The starting design is a 68-residue minibinder set against the NADPH-dependent FMN reductase of Alkalibaculum bacchi. All the structures and effects described here are computed predictions of the interface, and none is a measurement.

Target sequence: MKIGIIVHSKSGNTYSVIEGIQEKLVQRGHDVKIERIQTEGEENLNEVDPTKIHLGTIPDVSQYDGVILAAPVRAFSISPILGAYLTHISSLENKKVACLVTQFLPFPQMGGKRAINQIKQACKSKGAIIAGTAIVNWTHPKREAKIVSAIEIISKLFG

Starting binder: NLDEILSKMSEKELIELMAKGMKKLMEIGIKKDEKEEEEEDEEEDRLVEFITKILNKSHYTLRGILAQ

Here is the predicted structure of the unmutated complex.
Amino acid sequence: MKIGIIVHSKSGNTYSVIEGIQEKLVQRGHDVKIERIQTEGEENLNEVDPTKIHLGTIPDVSQYDGVILAAPVRAFSISPILGAYLTHISSLENKKVACLVTQFLPFPQMGGKRAINQIKQACKSKGAIIAGTAIVNWTHPKREAKIVSAIEIISKLFG
Amino acid sequence: NLDEILSKMSEKELIELMAKGMKKLMEIGIKKDEKEEEEEDEEEDRLVEFITKILNKSHYTLRGILAQ
């Protein structure tokens, strides 16, 4: 399967998890590319309106059969950068989509579940088939086990 | 009306409410971890909605703290 991992990551936490997912998917025989979402110029951490965010790179997902969307949680919500990216996607019809968020706070009830639901709703409105989701809580005492679990969950969703 | 009440509060009062809400969510998370439960909880849902309303009424400083 041709799979695109579309990621926003500033601190590198989200990116490190996605590299683990890519490795597992390649081992399973998939053709996997990681594509970063980047802002035009310096990121404004206070901007929450996706319509005011200017992207410097906008990965094209038309070539992929499967898409993995990955970003950190921002203030209990979908990352505004990922939100802006999704406004550029006209259709995810017949694409298998997985969603991953990383979250500093230790439990998924502290914003991660809400952010995941927002991403799922945006993708479903564009015709996506949601294959699964994962949340990685970076300050959880068992973080490494949670990372391994997220990689296993997501890597199995595409066959 | 919760929206009206929050709109009249100072930044300090909003920070204090946020801290209390976050503490309760932390306690719920700890309990669920210990029992390995994943059931939906109406209290959890109300707390999340409460916190998001505070974030929508807050100044950039509160949003910046949670963006970490």
């Amino acid at each position: 399967m041709k799979i695109g991992i579309i990621v926003h990551s500033k601190s590198g936490n989200t990116y490190s998890v996605i590299e683990g997912i890519q490795e597992k998917l390649v081992q399973r025989g998939h053709d996997v590319k990681i594509e970063r979402i980047q802002t035009e110029g310096e990121e404004n951490l206070n901007e929450v309106d996706p319509t005011k965010i200017h992207l410097g790179t906008i990965p094209d997902v038309s070539q992929y059969d499967g898409v993995i969307l990955a970003a950190p949680v921002r203030a209990f919500s979908i990352s505004p950068i990922l939100g802006a990216y999704l406004t550029h996607i006209s259709s995810l019809e017949n694409k298998k989509v997985a969603c991953l968020v990383t979250q500093f706070l230790p439990f998924p009830q502290m914003g991660g579940k809400r952010a995941i639901n927002q991403i799922k709703q945006a993708c479903k409105s564009k015709g996506a088939i949601i294959a699964g989701t994962a949340i990685v809580n970076w300050t959880h005492p068992k973080r490494e086990a949670k990372i391994v679990s997220a990689i296993e969950i997501i890597s199995k969703l595409f066959g | 009306n919760l929206d009206e009440i929050l709109s009249k509060m100072s930044e300090k009062e909003l920070i204090e409410l946020m801290a209390k809400g976050m503490k309760k969510l932390m306690e719920i998370g700890i309990k669920k971890d210990e029992k390995e439960e994943e059931e939906e909880d109406e209290e959890e849902d109300r707390l999340v909605e409460f916190i998001t309303k505070i974030l929508n009424k807050s100044h950039y400083t509160l949003r910046g703290i949670l963006a970490q």

The binder sits mostly on the target's loops. From its second helix, Met22, Leu25, Met26 and Ile30 cover a hydrophobic patch formed by the target's Phe76, Leu105, Pro106, Phe107 and Met110, while Asp33 hydrogen-bonds to the target's His140. From its third helix, Val48, Ile51 and Leu55 also meet Phe76, and Glu44 and Thr52 reach the target's Lys113 and Arg114. The binder's tail lies along the target's Asn46, Val48 and Ala75.

Each trial mutates the parent, meaning the best binder so far, and is judged against it.

What happens in the first trial, with M9L, I30E, K35E and L66D?

Prediction: The variant binds far more weakly, and cannot be placed with confidence. In the parent, positions 9 and 35 make no lasting contact, but Ile30 rests on the target's Phe107 and Leu66 on its Ala75. Acidic side chains may be costly against those nonpolar surfaces.

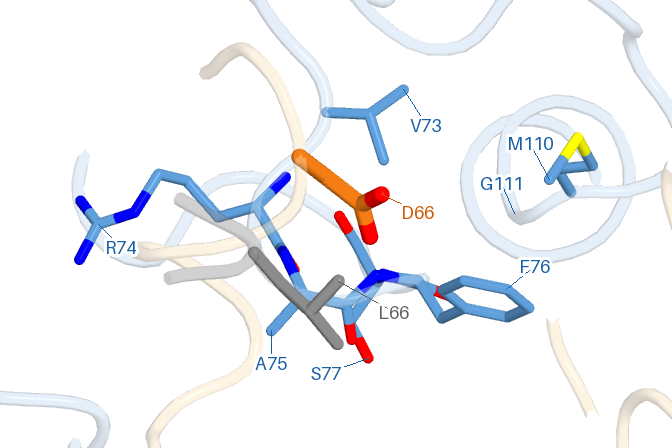
L66D near the target's Arg74, Ala75 and Phe76, overlaid on the parent's pose, with the old side chain gray, the new one orange and target residues blue. Dashes in these pictures mark polar contacts in a single prediction; the text counts only contacts that most of the models share.

Are the effects different with I30V, E44D and Y60V?

Prediction: Affinity decreases sharply, and no reliable pose emerges. All three side chains shrink, so they may fall short of their partners on the target: Phe107 for position 30, Gln109 and Lys113 for position 44, and Asn46 for position 60.

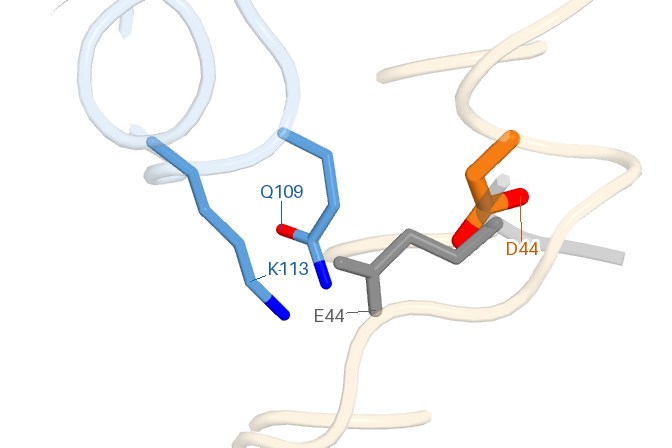
E44D beside the target's Gln109 and Lys113.

What about R63E and L66I, both in the tail?

Prediction: The pair greatly diminishes binding and leaves the pose uncertain. The parent's Arg63 and Leu66 touch the target's Val48 and Ala75, respectively. Reversing a charge is a bigger chemical step than branching a leucine differently, but this trial cannot separate them.

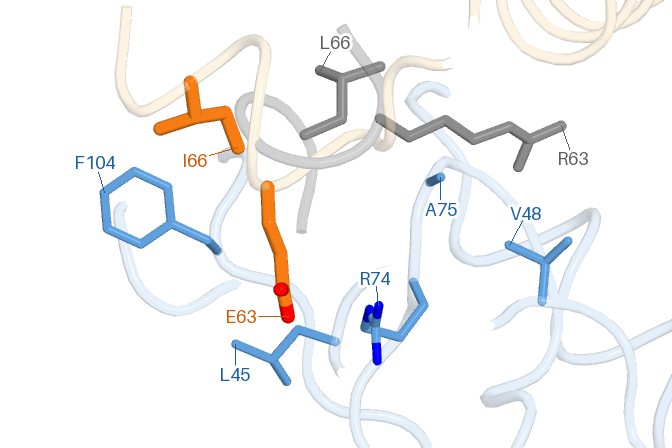
R63E and L66I on the parent's pose, near the target's Val48, Arg74 and Ala75.

How does the binder respond to E40D, L55R, Y60L and R63Q?

Prediction: It binds worse. Asp40 gains a salt bridge to the target's Lys113, and Arg55 still lies against its Ala75 and Phe76. However, the pose shifts, positions 60 and 63 let go, and the binder's Met22 and Leu25 each lose a hydrophobic partner. The gains apparently do not cover those losses.

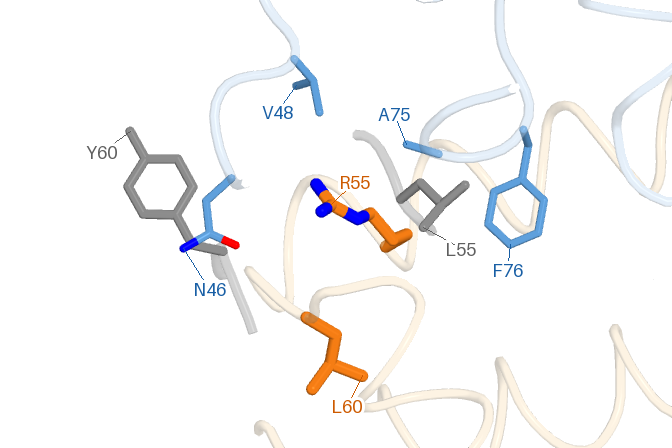
L55R and Y60L with the target's Asn46, Val48, Ala75 and Phe76.

What follows from M26Q and Q68M?

Prediction: Binding is much weaker, with no dependable placement. The parent's Met26 spans the target's Pro106, Phe107 and Met110, whereas Gln68 only grazes its Phe104. A polar amide in the middle of that greasy patch is the likelier problem.

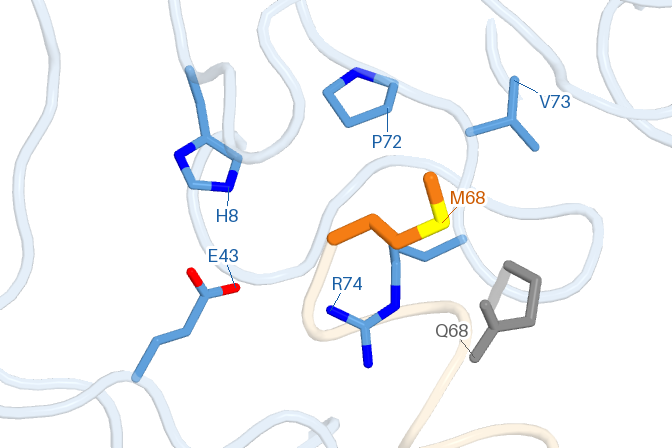
Q68M on the parent's pose, near the target's Pro72, Val73 and Arg74.

Suppose the second helix takes L25Y and D33L instead?

Prediction: Affinity falls steeply, and the pose is unresolved. Leu25 sits against the target's Phe76 and Met110, where a rigid ring may not fit. Leucine at 33 also cannot make the aspartate's hydrogen bond to the target's His140.

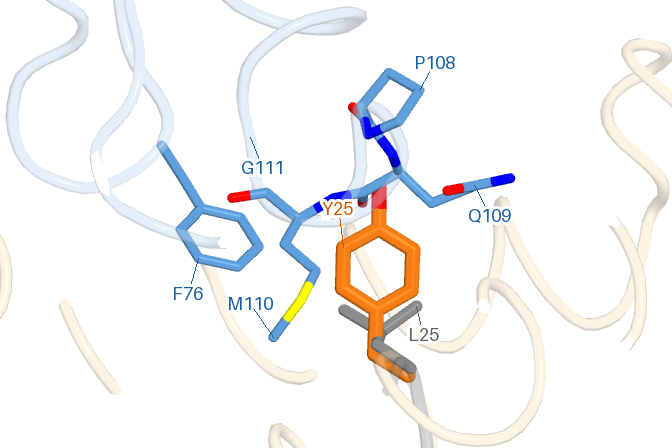
L25Y on the parent's pose, by the target's Phe76, Gln109 and Met110.

Where do G29Y, I30P and Q68K lead?

Prediction: The variant binds far worse and finds no convincing pose. Gly29 skims the target's Phe107 and Gln109, perhaps leaving little room for tyrosine. Proline next door replaces a side chain that contacts Phe107, and it tends to break helices.

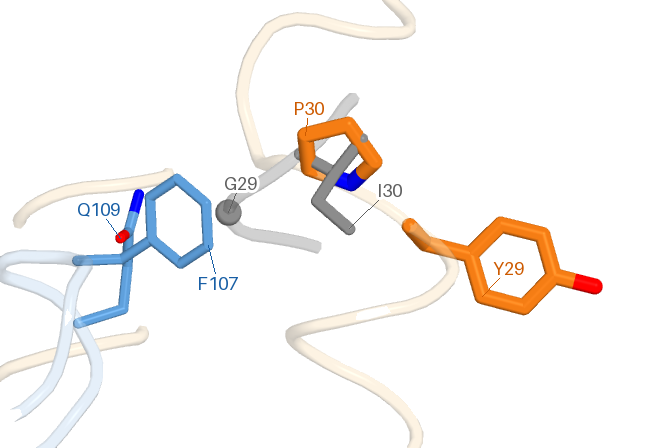
G29Y and I30P on the parent's pose, facing the target's Phe107 and Gln109.

And the combination of G29M, D33Y, E44H and L66W?

Prediction: It strongly diminishes binding, and the complex is uncertain. Every side chain grows, and the acids that faced the target's His140 and Lys113 both disappear. Crowding and lost polar pairing are each plausible causes.

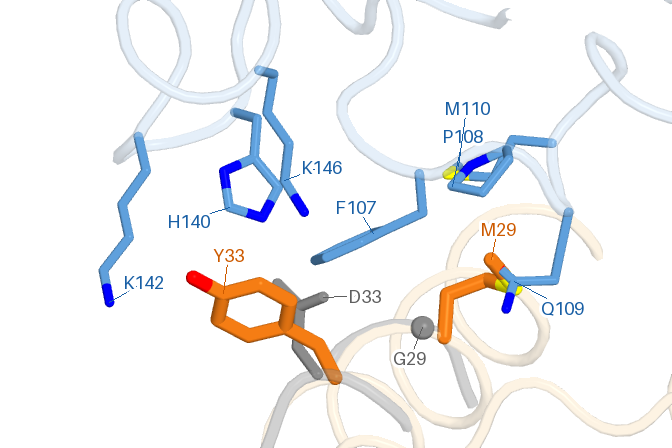
G29M and D33Y on the parent's pose, near the target's Phe107, Gln109 and His140.

What do L25F, I30L, E44K and R63H do together?

Prediction: Affinity decreases greatly, again without a trustworthy pose. Lys44 would put a positive charge where glutamate paired with the target's Lys113. Position 25 also receives another aromatic ring, which may crowd the target's Phe76 and Met110.

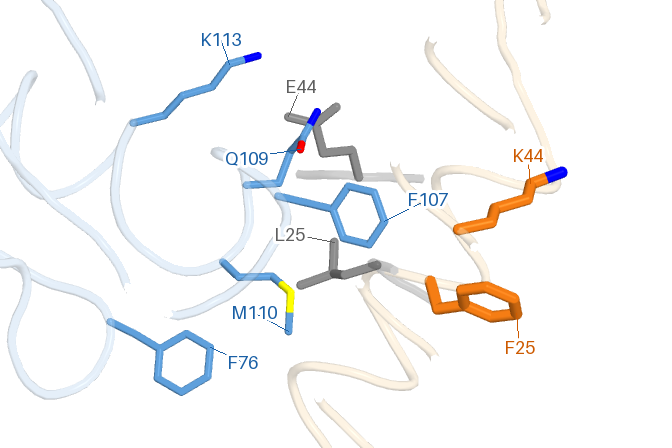
L25F and E44K with the target's Phe76, Met110 and Lys113.

How do T52V and Q68L compare with the parent?

Prediction: This variant binds more tightly. Valine trades threonine's hydroxyl for a methyl group and stays against the target's Arg114, which the binder's Val48 and Glu49 now also touch. Leu68 settles onto the target's Phe104 and Leu105, where glutamine hardly reached. The added nonpolar contact probably outweighs the contacts lost at binder positions 22, 60 and 63. Both mutations are carried forward.

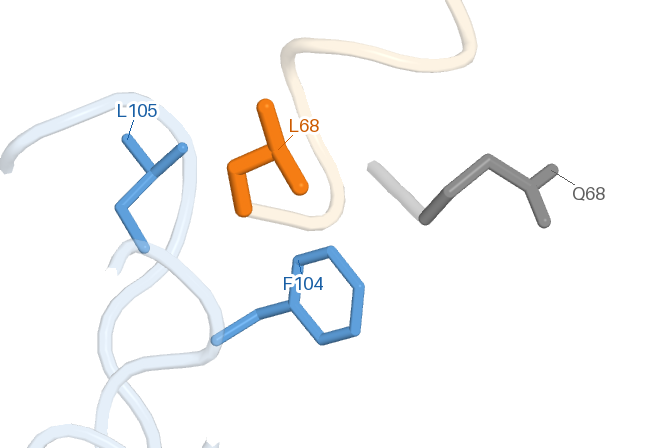
Q68L at the target's Phe104 and Leu105, with the old binder overlaid on the new pose.

On this new parent, what comes of M22I and V48L?

Prediction: Binding is about the same. Ile22 keeps the target's Phe76 but loses its Leu105, while the longer Leu48 adds Phe76 and Met110 to its contact with Arg114. Gains and losses elsewhere also seem to cancel, and the parent stays.

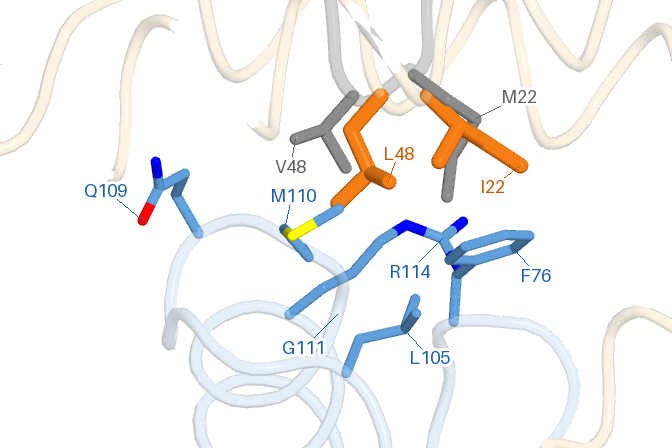
M22I and V48L among the target's Phe76, Leu105, Met110 and Arg114.

What if E40D and L66I are tried as a pair?

Prediction: Affinity is essentially unchanged. Asp40 makes no lasting contact this time. Ile66 preserves the backbone hydrogen bond to the target's Ala75 and also touches its Val48 and Arg74. Neither is kept, but tolerance of L66I points to R63E as the earlier difficulty, although the parent was different then.

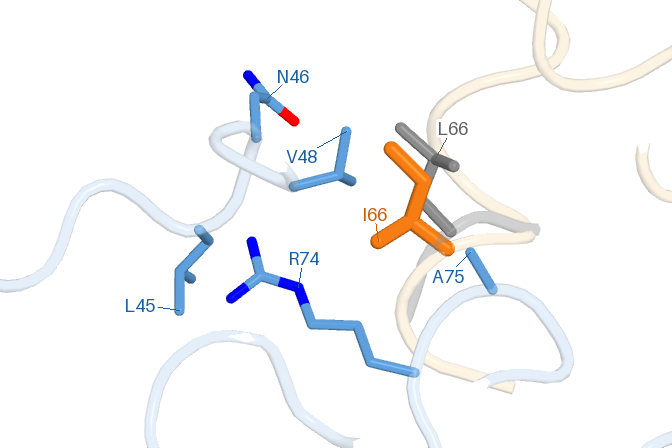
L66I by the target's Val48, Arg74 and Ala75.

Do I30M and E39Q make a difference?

Prediction: The variant binds about as well as the parent, which is retained. Methionine covers the target's Phe107 as isoleucine did. Position 39 only brushes the target's Lys113 either way, so its charge seems to matter little.

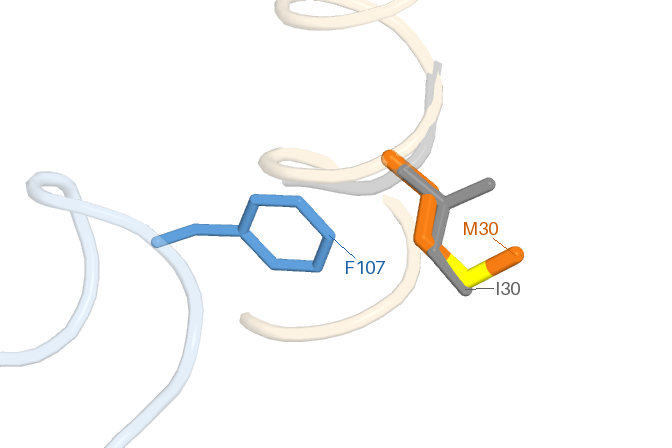
I30M against the target's Phe107.

What is the effect of M26Y, I30K and E40S?

Prediction: Together they boost binding. Tyr26 keeps the target's Pro106, Phe107 and Met110, and its broad ring may cover them more fully. Lys30 still contacts Phe107, presumably through its hydrocarbon stem. Ser40 hydrogen-bonds to the target's Lys113, which glutamate scarcely touched. The binder's Val52 also gains the target's Phe76, although Leu68 slips off its Leu105. All three mutations enter the parent.

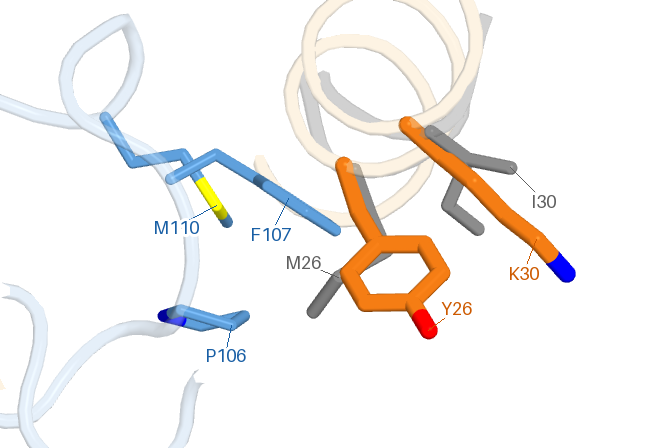
M26Y and I30K over the target's Pro106, Phe107 and Met110.

How does that parent take G29N, D33T, V48M and V52Y?

Prediction: It binds far more weakly, and its position becomes unclear. The parent's Asp33 engages the target's His140 and forms a salt bridge with its Lys146, a charge pairing threonine cannot supply. Tyrosine may also be too large for Val52's place against the target's Phe76 and Arg114.

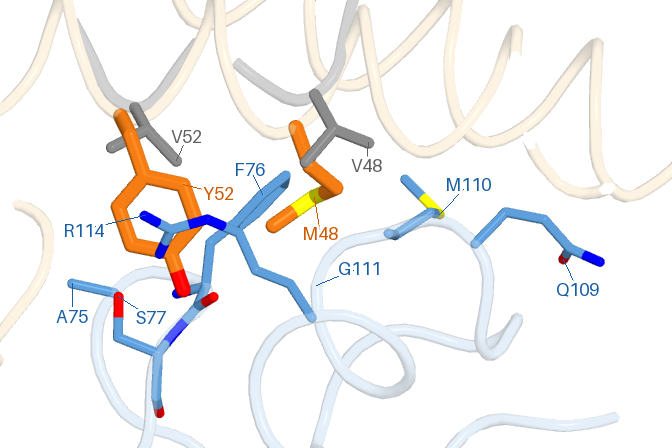
V48M and V52Y on the parent's pose, near the target's Phe76, Met110 and Arg114.

What results from I15M, Y26M, V52I and L68Q?

Prediction: Affinity decreases substantially. Position 15 stays off the interface. Met26 reaches the target's Gln109 but gives up its Pro106, Ile52 loses its Phe76 and Arg114, and Gln68 only grazes its Leu105. The salt bridge from the binder's Glu49 to Arg114 also breaks. This fits a preference for Tyr26 and Val52, without isolating either.

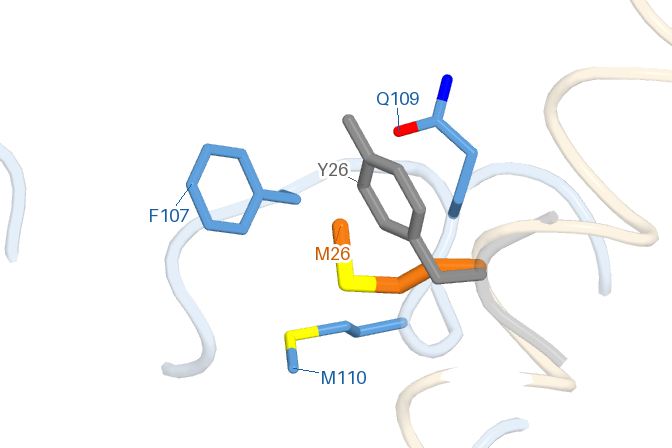
Y26M by the target's Phe107, Gln109 and Met110, with the old binder overlaid on the new pose.

What happens with L25I, E38D, I51M and N56R?

Prediction: The variant binds better. Ile25 keeps the target's Met110 and trades its Phe76 for Gln109. Met51 stays on Phe76, joined by the binder's Met18, Leu55 and Ile65. Asp38 retains a backbone hydrogen bond to the target's Lys113 and adds a salt bridge, as the binder's Glu44 loses its own. Arg56 has no steady partner. Fuller enclosure of Phe76 may explain the gain, and all four mutations are carried forward.

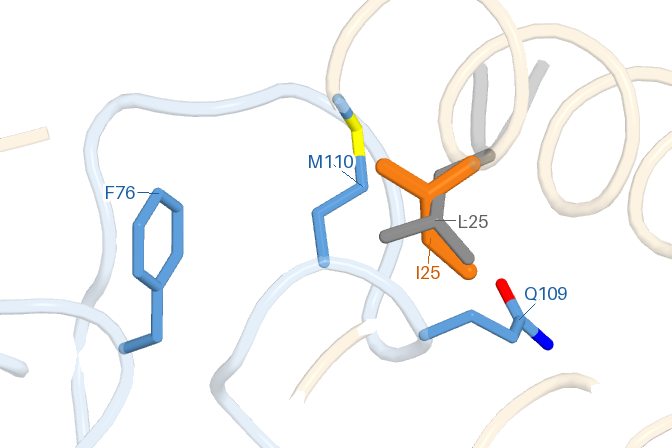
L25I with the target's Phe76, Gln109 and Met110.

Where do E49L, R63M and A67I take the design?

Prediction: They diminish binding considerably. Leu49 cannot keep the salt bridge to the target's Arg114, Met63 leaves its Asn46, and Ile67 finds no stable contact. The pose shifts, and the binder's Met18 comes off the target's Phe76. The lost charge pair may have helped hold the helices in position.

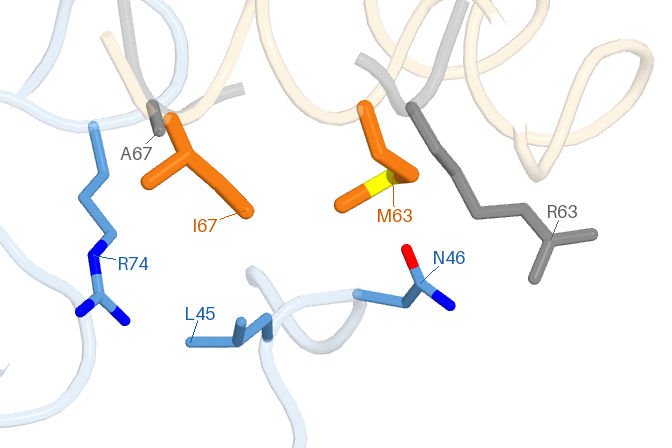
R63M and A67I near the target's Leu45, Asn46 and Arg74.

What about D33G, E49D, M51Q and L68H?

Prediction: The variant binds much worse. Gly33 loses the target's His140. Asp49 still pairs with its Arg114 and Gln51 still touches its Phe76, though with a more polar group. His68 keeps contact with the target's Phe104 but lacks Leu68's backbone hydrogen bonds to Gln103, Phe104 and Leu105. The pose shifts, and new polar contacts from the binder's Glu34 and Glu36 apparently cannot compensate.

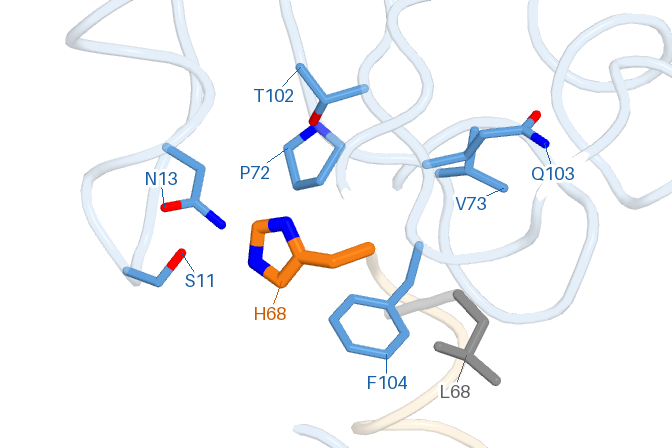
L68H near the target's Val73, Gln103 and Phe104, with the old binder overlaid on the new pose.

The best design overall comes from the trial of L25I, E38D, I51M and N56R, and inherits T52V, Q68L, M26Y, I30K and E40S. It is predicted to bind far more tightly than the start, with a confidently modelled interface.

Final binder: NLDEILSKMSEKELIELMAKGMKKIYEIGKKKDEKEEDESDEEEDRLVEFMVKILRKSHYTLRGILAL

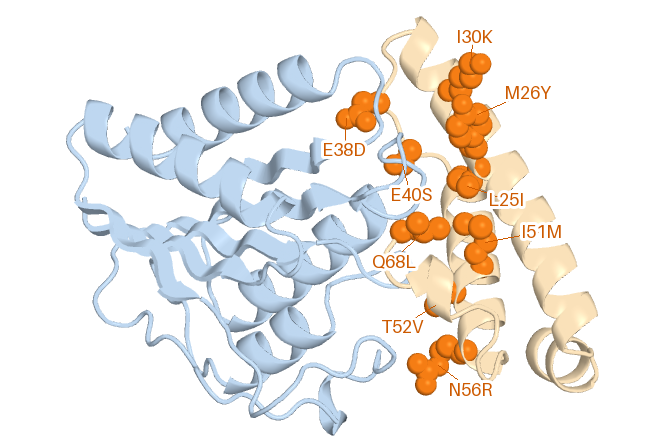
The final complex, with the target pale blue, the binder pale orange and side chains that differ from the start as orange spheres.

What, then, does this target want? Since mutations always came in groups, preferences at single positions remain inferences. The predictions favor enclosing the target's Phe76 with nonpolar side chains, here Met18, Met22, Met51, Val52, Leu55 and Ile65. On the target's loop from Pro106 to Met110, they favor an aliphatic residue at binder position 25, tyrosine at 26, and isoleucine, methionine or lysine at 30. In the tail, leucine or isoleucine suits position 66, and Leu68 lies against the target's Phe104 and Leu105.

Around that core, the predictions favor polar partners for the target's histidine and basic residues: Asp33 for His140, Asp38 and Ser40 for Lys113, and Glu49 for Arg114. They disfavor variants with rings at binder position 25, glutamine at 26 or anything larger than valine at 52, as well as those replacing Gly29, Asp33, Glu44 or Arg63. A new salt bridge does not appear to be worth a disturbed hydrophobic core.